Side-chain replacements in a nanobody against glutaredoxin

The target is a bacterial glutaredoxin: MAKVVIYTVDYCPYCNKAKKLLKEKCIEFEDHDITANETEGRKQLGEMLGIEGRVSVPQIIINGKHIGGYTDLKALDESGKLDELFNSPTN

The starting binder is a nanobody, numbered sequentially rather than by an antibody scheme: EVQLQASGGGLVQPGGSLRLSCAASGITSSILKTSWYRQAPGKQREVVATIYITGRLEYQDSVEGRFTISRDMAKNTVYLQMNSLKPEDTAVYFCNALIFTGGFEDYWGQGTQVTVSS

A model of the two together, with the target as the first chain:
């Protein structure tokens, strides 16, 4: 099964939309809620992504690949590619 | 409990190579990044190389081009391939993992000695 990690803050509407989409697709994920550590969390995201300045949330990583935010996840879902990641043959 | 086991140190001649391994066990949350640090006698511990969960890499200037950090996700192991070793690379090498467990927590392995001597 593919491993999903999402970085969020609890007051972010797009973060909630991303989690809702994953839940509706029955996709398990690790929610790294950085609300209590927001400054450090955004710093770590910037280092991880190679971005200077403020880094947005959510940030979604599937099997170590950076997908992007909510709109990127939604696009992946609408193209059917999200389902392909989780419906691999197991013969 | 998260445990990191560093290994692969040894004594080599200048110009030689070593490969360090950092094996992680007890992981219950994804590792954001794994870093190799080193500490020479009388000096402060310094970061040498980092690999992030996304695969992004960073190197200290003095080792770039000579050292390569990599990972085997199936084995939960991070490697440091050290080529063209110099006497100034002599140090105890430590691995560190940054993990989010409701806050950011650093976990440290025990050190492995690297000695470069003619």
């Amino acid at each position: 099964m593919a491993k999903v990690v999402i970085y969020t803050v609890d007051y972010c509407p797009y973060c909630n939309k991303a989690k809702k989409l994953l839940k509706e697709k029955c996709i398990e994920f690790e929610d790294h809620d950085i609300t209590a550590n927001e400054t450090e969390g955004r710093k770590q995201l910037g280092e991880m992504l190679g971005i200077e300045g403020r880094v947005s949330v959510p940030q979604i990583i599937i099997n170590g690949k950076h997908i992007g935010g909510y709109t990127d996840l939604k696009a992946l879902d609408e193209s059917g590619k999200l389902d392909e990641l989780f419906n691999s043959p197991t013969n | 409990e998260v445990q990191l086991q560093a290994s692969g140190g040894g004594l080599v001649q200048p110009g030689g190579s070593l490969r360090l391994s950092c094996a992680a066990s007890g992981i219950t949350s994804s590792i954001l990044k794994t870093s190799w640090y080193r500490q020479a006698p009388g000096k402060q511990r310094e970061v040498v190389a980092t690999i992030y969960i996304t695969g992004r890499l960073e190197y200290q200037d003095s080792v770039e081009g000579r050292f390569t950090i990599s990972r085997d996700m199936a084995k939960n192991t991070v490697y440091l391939q050290m080529n063209s070793l110099k006497p100034e690379d002599t140090a105890v090498y430590f691995c560190n993992a940054l993990i989010f467990t409701g806050g950011f927590e650093d976990y440290w392995g025990q050190g492995t000695q690297v000695t470069v001597s003619s």

All structures and outcomes here are computed rather than measured, so real binding may differ.

Is predicted binding impaired by making Y52K and G103Q together in the starting binder?

Result: Yes, severely, so the starting design remains the incumbent, the best so far. In CDR2, binder Y52 lies against target E47 and M48. Lysine keeps the M48 contact and hydrogen-bonds to the E47 backbone, but nearby binder T54 loses its hold on M48. In CDR3, G103 grazes target N37, while glutamine finds no stable partner. Losing the aromatic ring may be costly, though neither replacement is tested alone.

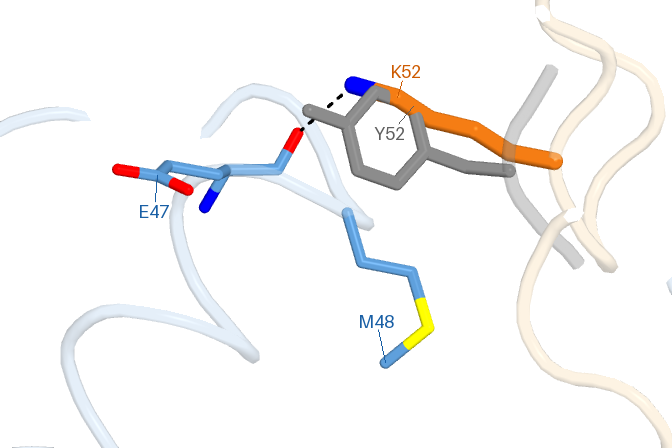
Y52K beside target E47 and M48, with the old side chain gray, the new one orange and target residues blue. The close-ups each come from a single predicted structure, whose polar contacts are dashed; the text follows the consensus of the predictions, so the two can differ.

Up, down or flat: where does predicted binding go with S30Q and F104L?

Result: Sharply down. In the incumbent, S30 of CDR1 hydrogen-bonds to target E30, and F104 of CDR3 rests against target I34, N37, E40, G41 and Q44. The variant cannot be placed reliably on the target. Glutamine may be too long for the serine's bonding geometry, or leucine too small to cover the ring's patch; the two effects cannot be separated.

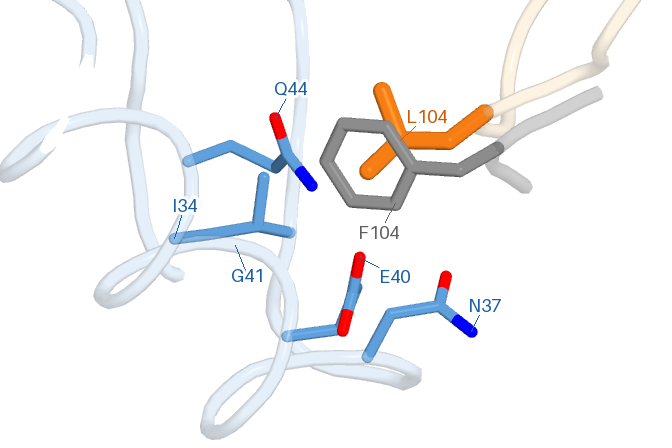
F104L overlaid on the incumbent's pose, with target I34, N37, E40, G41 and Q44.

What would you expect if R56A were applied to the binder?

Result: Expect roughly unchanged binding, and the incumbent stays. R56 in CDR2 hydrogen-bonds to the backbone of target E47 and touches G50, whereas alanine only brushes target M48. Other contacts come and go: binder K33 gains a hydrogen bond to target Q44, while binder T54 loses one to M48. Either the arginine adds little, or these adjustments make up for it.

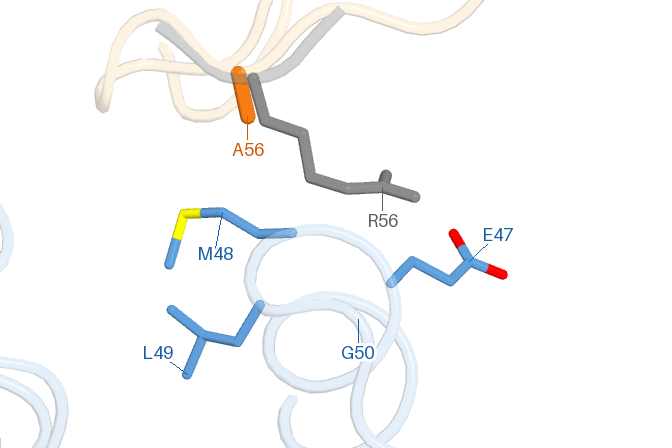
R56A with target E47, M48, L49 and G50.

Is T54N harmful or helpful to the modelled complex?

Result: Helpful, and this variant becomes the incumbent. Like threonine, asparagine at this CDR2 position touches target M48 and hydrogen-bonds to its backbone. It gives up target I61, but binder I53 now reaches both I61 and V5 on the target's strands, and binder L32 meets target Y7. The benefit may come from this added hydrophobic packing by other residues.

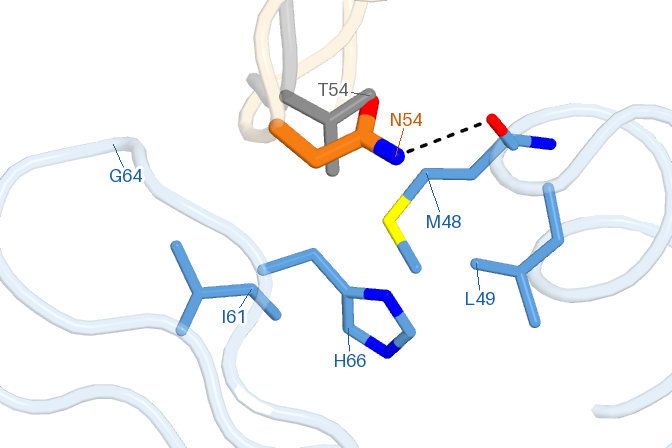
T54N with target M48, L49, I61, G64 and H66.

Does K33L impair predicted binding?

Result: Yes, greatly. Binder K33 in CDR1 forms a salt bridge with E47 on a target helix. Leucine is shorter and uncharged, so it cannot pair with the carboxylate, and the variant has no dependable binding pose. This suggests that the charge pair helps position the nanobody.

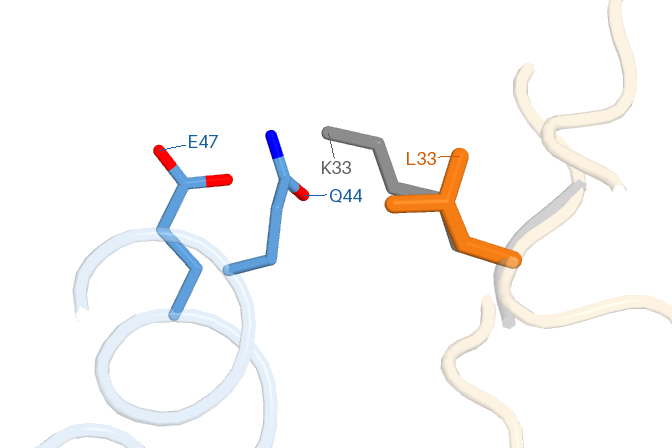
K33L overlaid on the incumbent's pose, with target Q44 and E47.

Answer with up, down or flat: how does L32K affect computed binding?

Result: Far down. Binder L32 in CDR1 nestles against target Y7 and Q44, and with lysine there the complex no longer settles into a credible arrangement. A likely reason is that an ammonium group is costly to strip of water at a site that suits a nonpolar side chain.

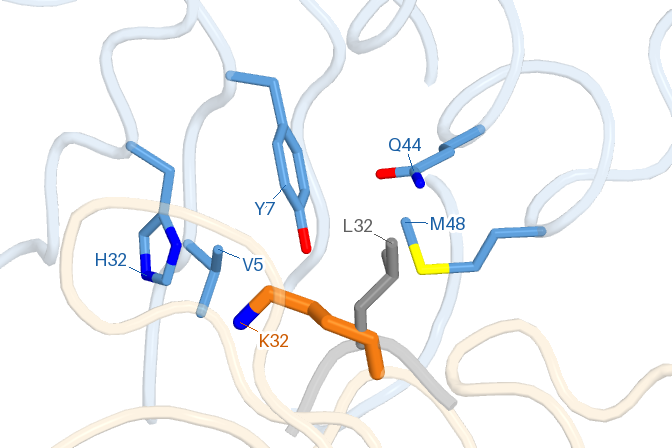
L32K with target V5, Y7, H32, Q44 and M48.

What should be expected from L32A at the same position?

Result: Expect weaker binding, though the loss is smaller than with lysine. Alanine only skims target Y7 and no longer reaches Q44. Binder F104 picks up Y7 but lets go of target E40. Together, the two replacements suggest that position 32 needs nonpolar bulk, and that leaving a gap costs less than introducing a charge.

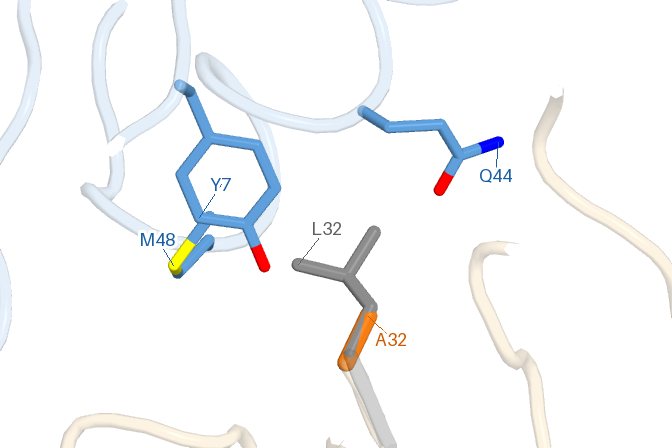
L32A with target Y7, Q44 and M48.

Does E58Y help or harm the predicted complex?

Result: It harms it badly. Binder E58 in CDR2 makes only glancing contact with target E47, and tyrosine makes no lasting contact at all. Elsewhere, binder R56 slips off target G50. These small changes do not explain so large a loss.

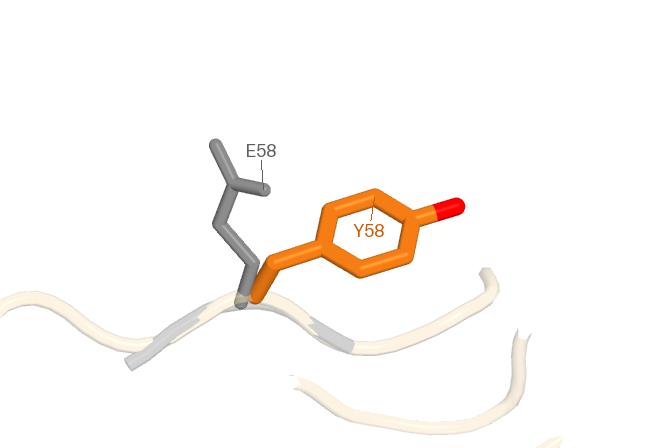
E58Y with the earlier binder overlaid on the new pose and no target residue close enough to draw.

Is predicted binding impaired by combining N54T with D106S?

Result: Not at all; it is enhanced, and this variant becomes the incumbent. The restored threonine keeps the packing and backbone hydrogen bond at target M48 and adds contact with target H66. Position 106 in CDR3 has no steady target partner before or after. Yet this variant differs from the start only by D106S, so that replacement accounts for its advantage over the start. Removing a negative charge may ease repulsion from the target's acidic residues, although no direct contact shows this.

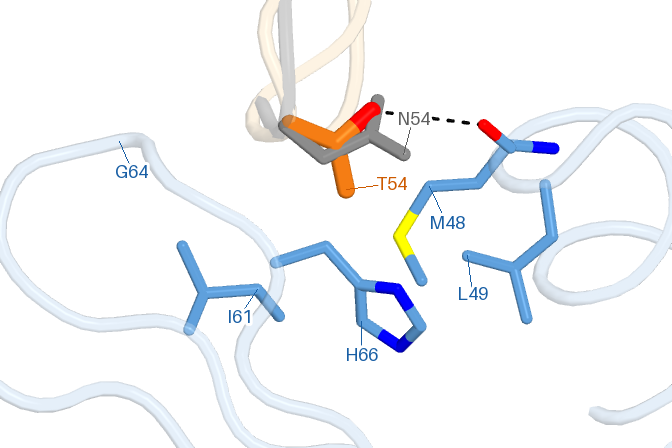
N54T with target M48, L49, I61, G64 and H66.

Does K33H send predicted binding up, send it down or leave it flat?

Result: Down. The salt bridge to target E47 disappears, and the binder adopts a different pose in which histidine hydrogen-bonds to the backbone of target H66. Histidine is shorter than lysine and mostly uncharged at neutral pH. As with leucine, the loss points to a need for a long, positive side chain here.

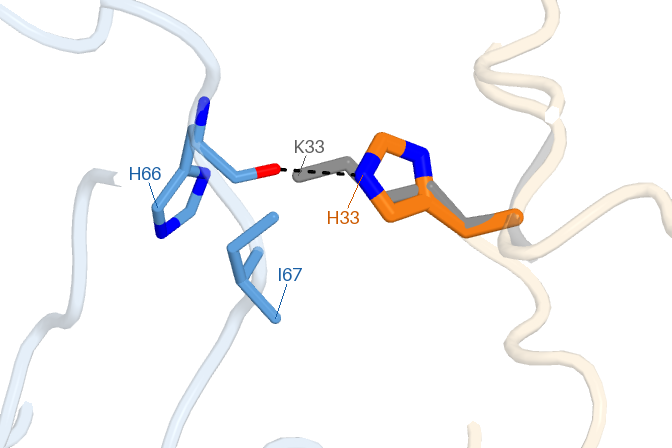
K33H with target H66 and I67, the earlier binder overlaid on the new pose.

What would you expect from giving the binder S30T?

Result: Expect much weaker binding. Serine here hydrogen-bonds to target K3 and E30. Threonine keeps those bonds and adds packing against target K3 and V5, but three other contacts vanish: binder L32 with target Q44, binder I53 with target V5, and binder T54 with target H66. The extra methyl group may wedge the loops out of their best fit, so local gains need not improve the whole interface.

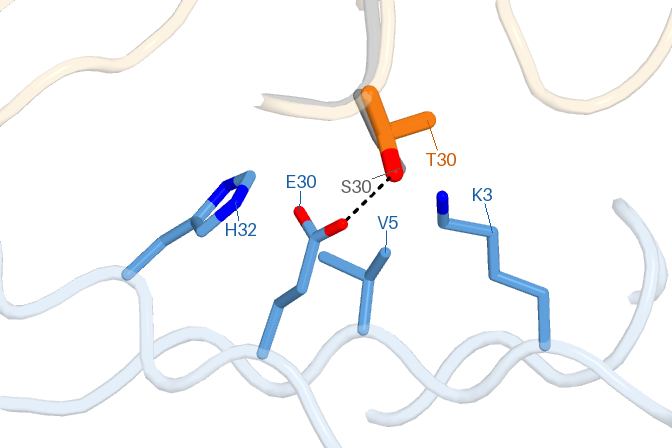
S30T with target K3, V5, E30 and H32.

Is R56W helpful or harmful to the computed complex?

Result: Very harmful. The incumbent's arginine hydrogen-bonds to the backbone of target E47 and lies along L49 and G50; with tryptophan, no trustworthy pose emerges. Since alanine is tolerated in the starting design, the trouble is more plausibly the bulky, rigid ring than the missing arginine.

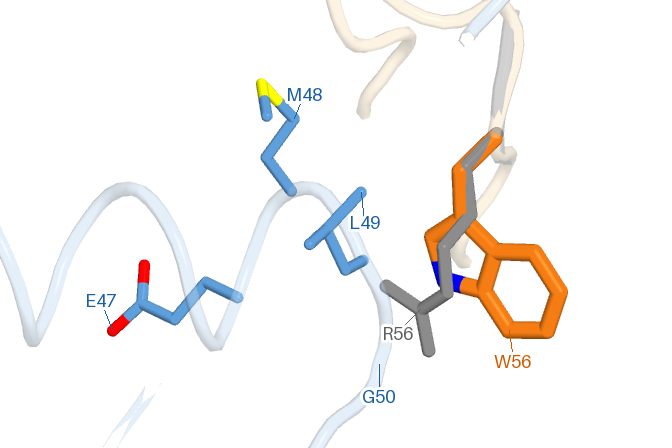
R56W overlaid on the incumbent's pose, with target E47, M48, L49 and G50.

Do L98T and F104Y together impair predicted binding?

Result: Yes, drastically. Both original CDR3 residues press on target Q44, and binder F104 also covers target I34, N37, E40 and G41. The variant's placement is too uncertain to read contacts from. Each replacement brings a hydroxyl to a nonpolar part of the binder's surface, where it may lack a partner, but the blame cannot be assigned to either alone.

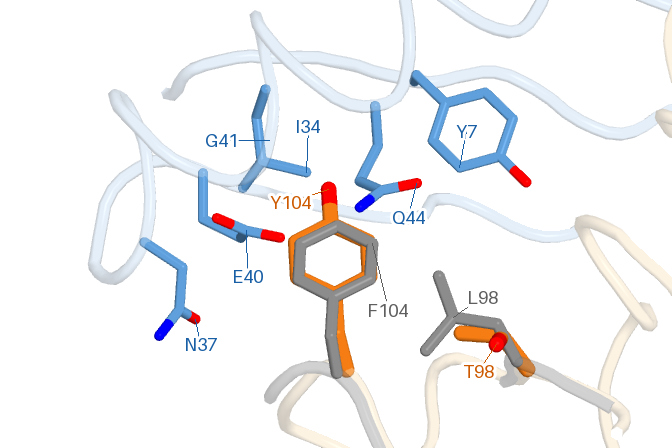
L98T and F104Y overlaid on the incumbent's pose, with target Y7, I34, N37, E40, G41 and Q44.

Up, down or flat: what does G103R do to modelled binding?

Result: Up, making this variant the incumbent. Arginine, like glycine, only grazes target N37. Binder F104 gains contact with target Y7, while the losses include binder L32's contact with target Q44 and binder T54's hydrogen bond to target M48. The contacts offer no clear explanation. Longer-range attraction to acidic target residues such as E40 is one possibility, and a less flexible CDR3 is another.

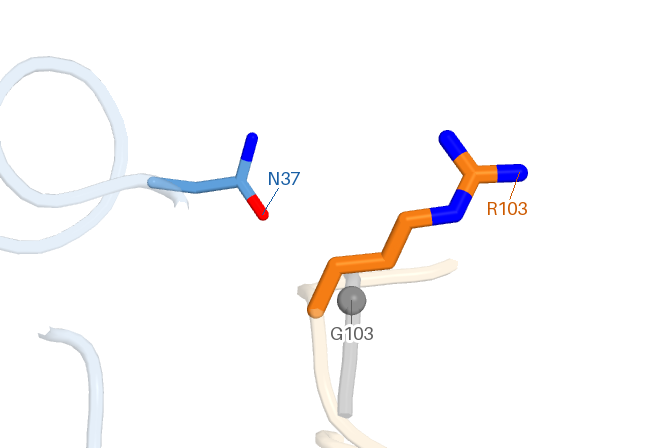
G103R with target N37.

What would you expect if the binder carried L98Y?

Result: Expect far weaker binding. Tyrosine keeps leucine's contact with target Q44 and adds a hydrogen bond to target E40. Over in CDR2, however, I53 loses target V5 and I61, and T54 trades target H66 for I61. The larger ring may shift the binder enough to sacrifice hydrophobic packing worth more than the new bond.

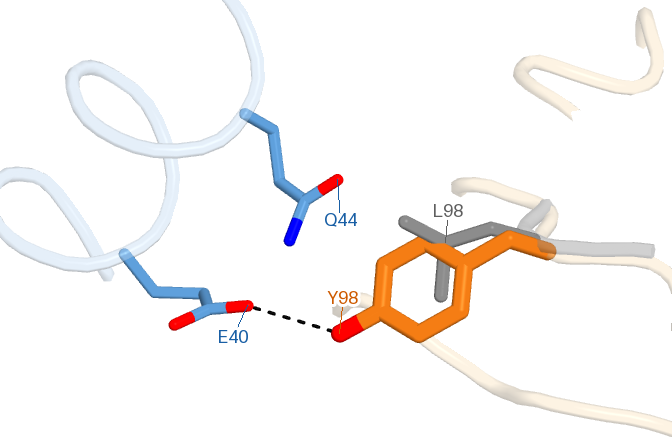
L98Y with target E40 and Q44.

Is G55V harmful or helpful to the predicted complex?

Result: Harmful, so the incumbent stands. Glycine and valine at this CDR2 position both just brush target G64, but binder R71 in the framework loses its hydrogen bond to the G64 backbone. Glycine allows backbone angles that branched valine resists, so the replacement may distort the turn.

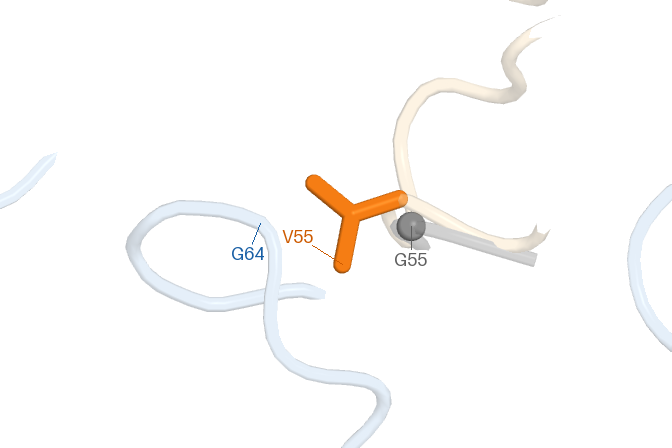
G55V with target G64.

The best design overall carries G103R and D106S and is predicted to bind far better than the start: EVQLQASGGGLVQPGGSLRLSCAASGITSSILKTSWYRQAPGKQREVVATIYITGRLEYQDSVEGRFTISRDMAKNTVYLQMNSLKPEDTAVYFCNALIFTGRFESYWGQGTQVTVSS

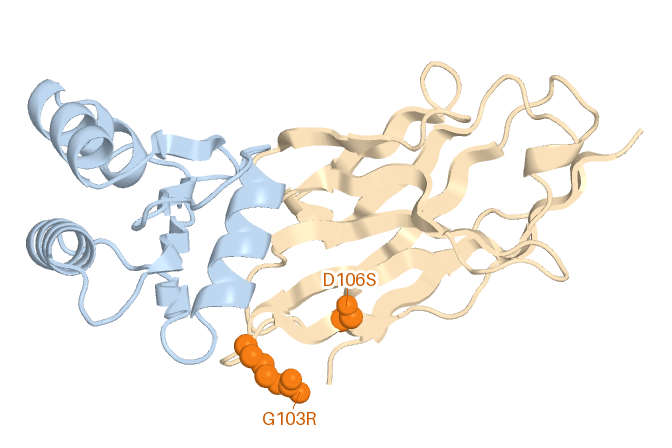
The final complex, with the target pale blue, the binder pale orange and the G103R and D106S side chains as orange spheres.

Against this target, the predictions favor a close-fitting nonpolar surface held in place by a few polar contacts. Binder L32 meets target Y7, binder Y52, I53 and T54 gather around target M48, and I53 extends to target V5 and I61. In CDR3, L98 and F104 cover target Q44, while F100, never varied, lies on target H32, D33 and I34. Leucine is preferred at binder positions 32 and 98. The aromatic rings at 52 and 104 seem worth keeping, though that evidence comes only from paired replacements.

For the polar contacts, the predictions favor lysine at binder position 33, opposite target E47, and a small serine at 30, opposite target K3 and E30. They also favor keeping binder G55 and E58, while position 56 accepts arginine or alanine. They disfavor extra bulk at 30, 55, 56 and 98, a positive charge or a gap at 32, and loss of the charge at 33. The retained gains lie at the fringe of the interface, where arginine at 103 and serine at 106 make CDR3 more positive and leave the main contact residues unchanged.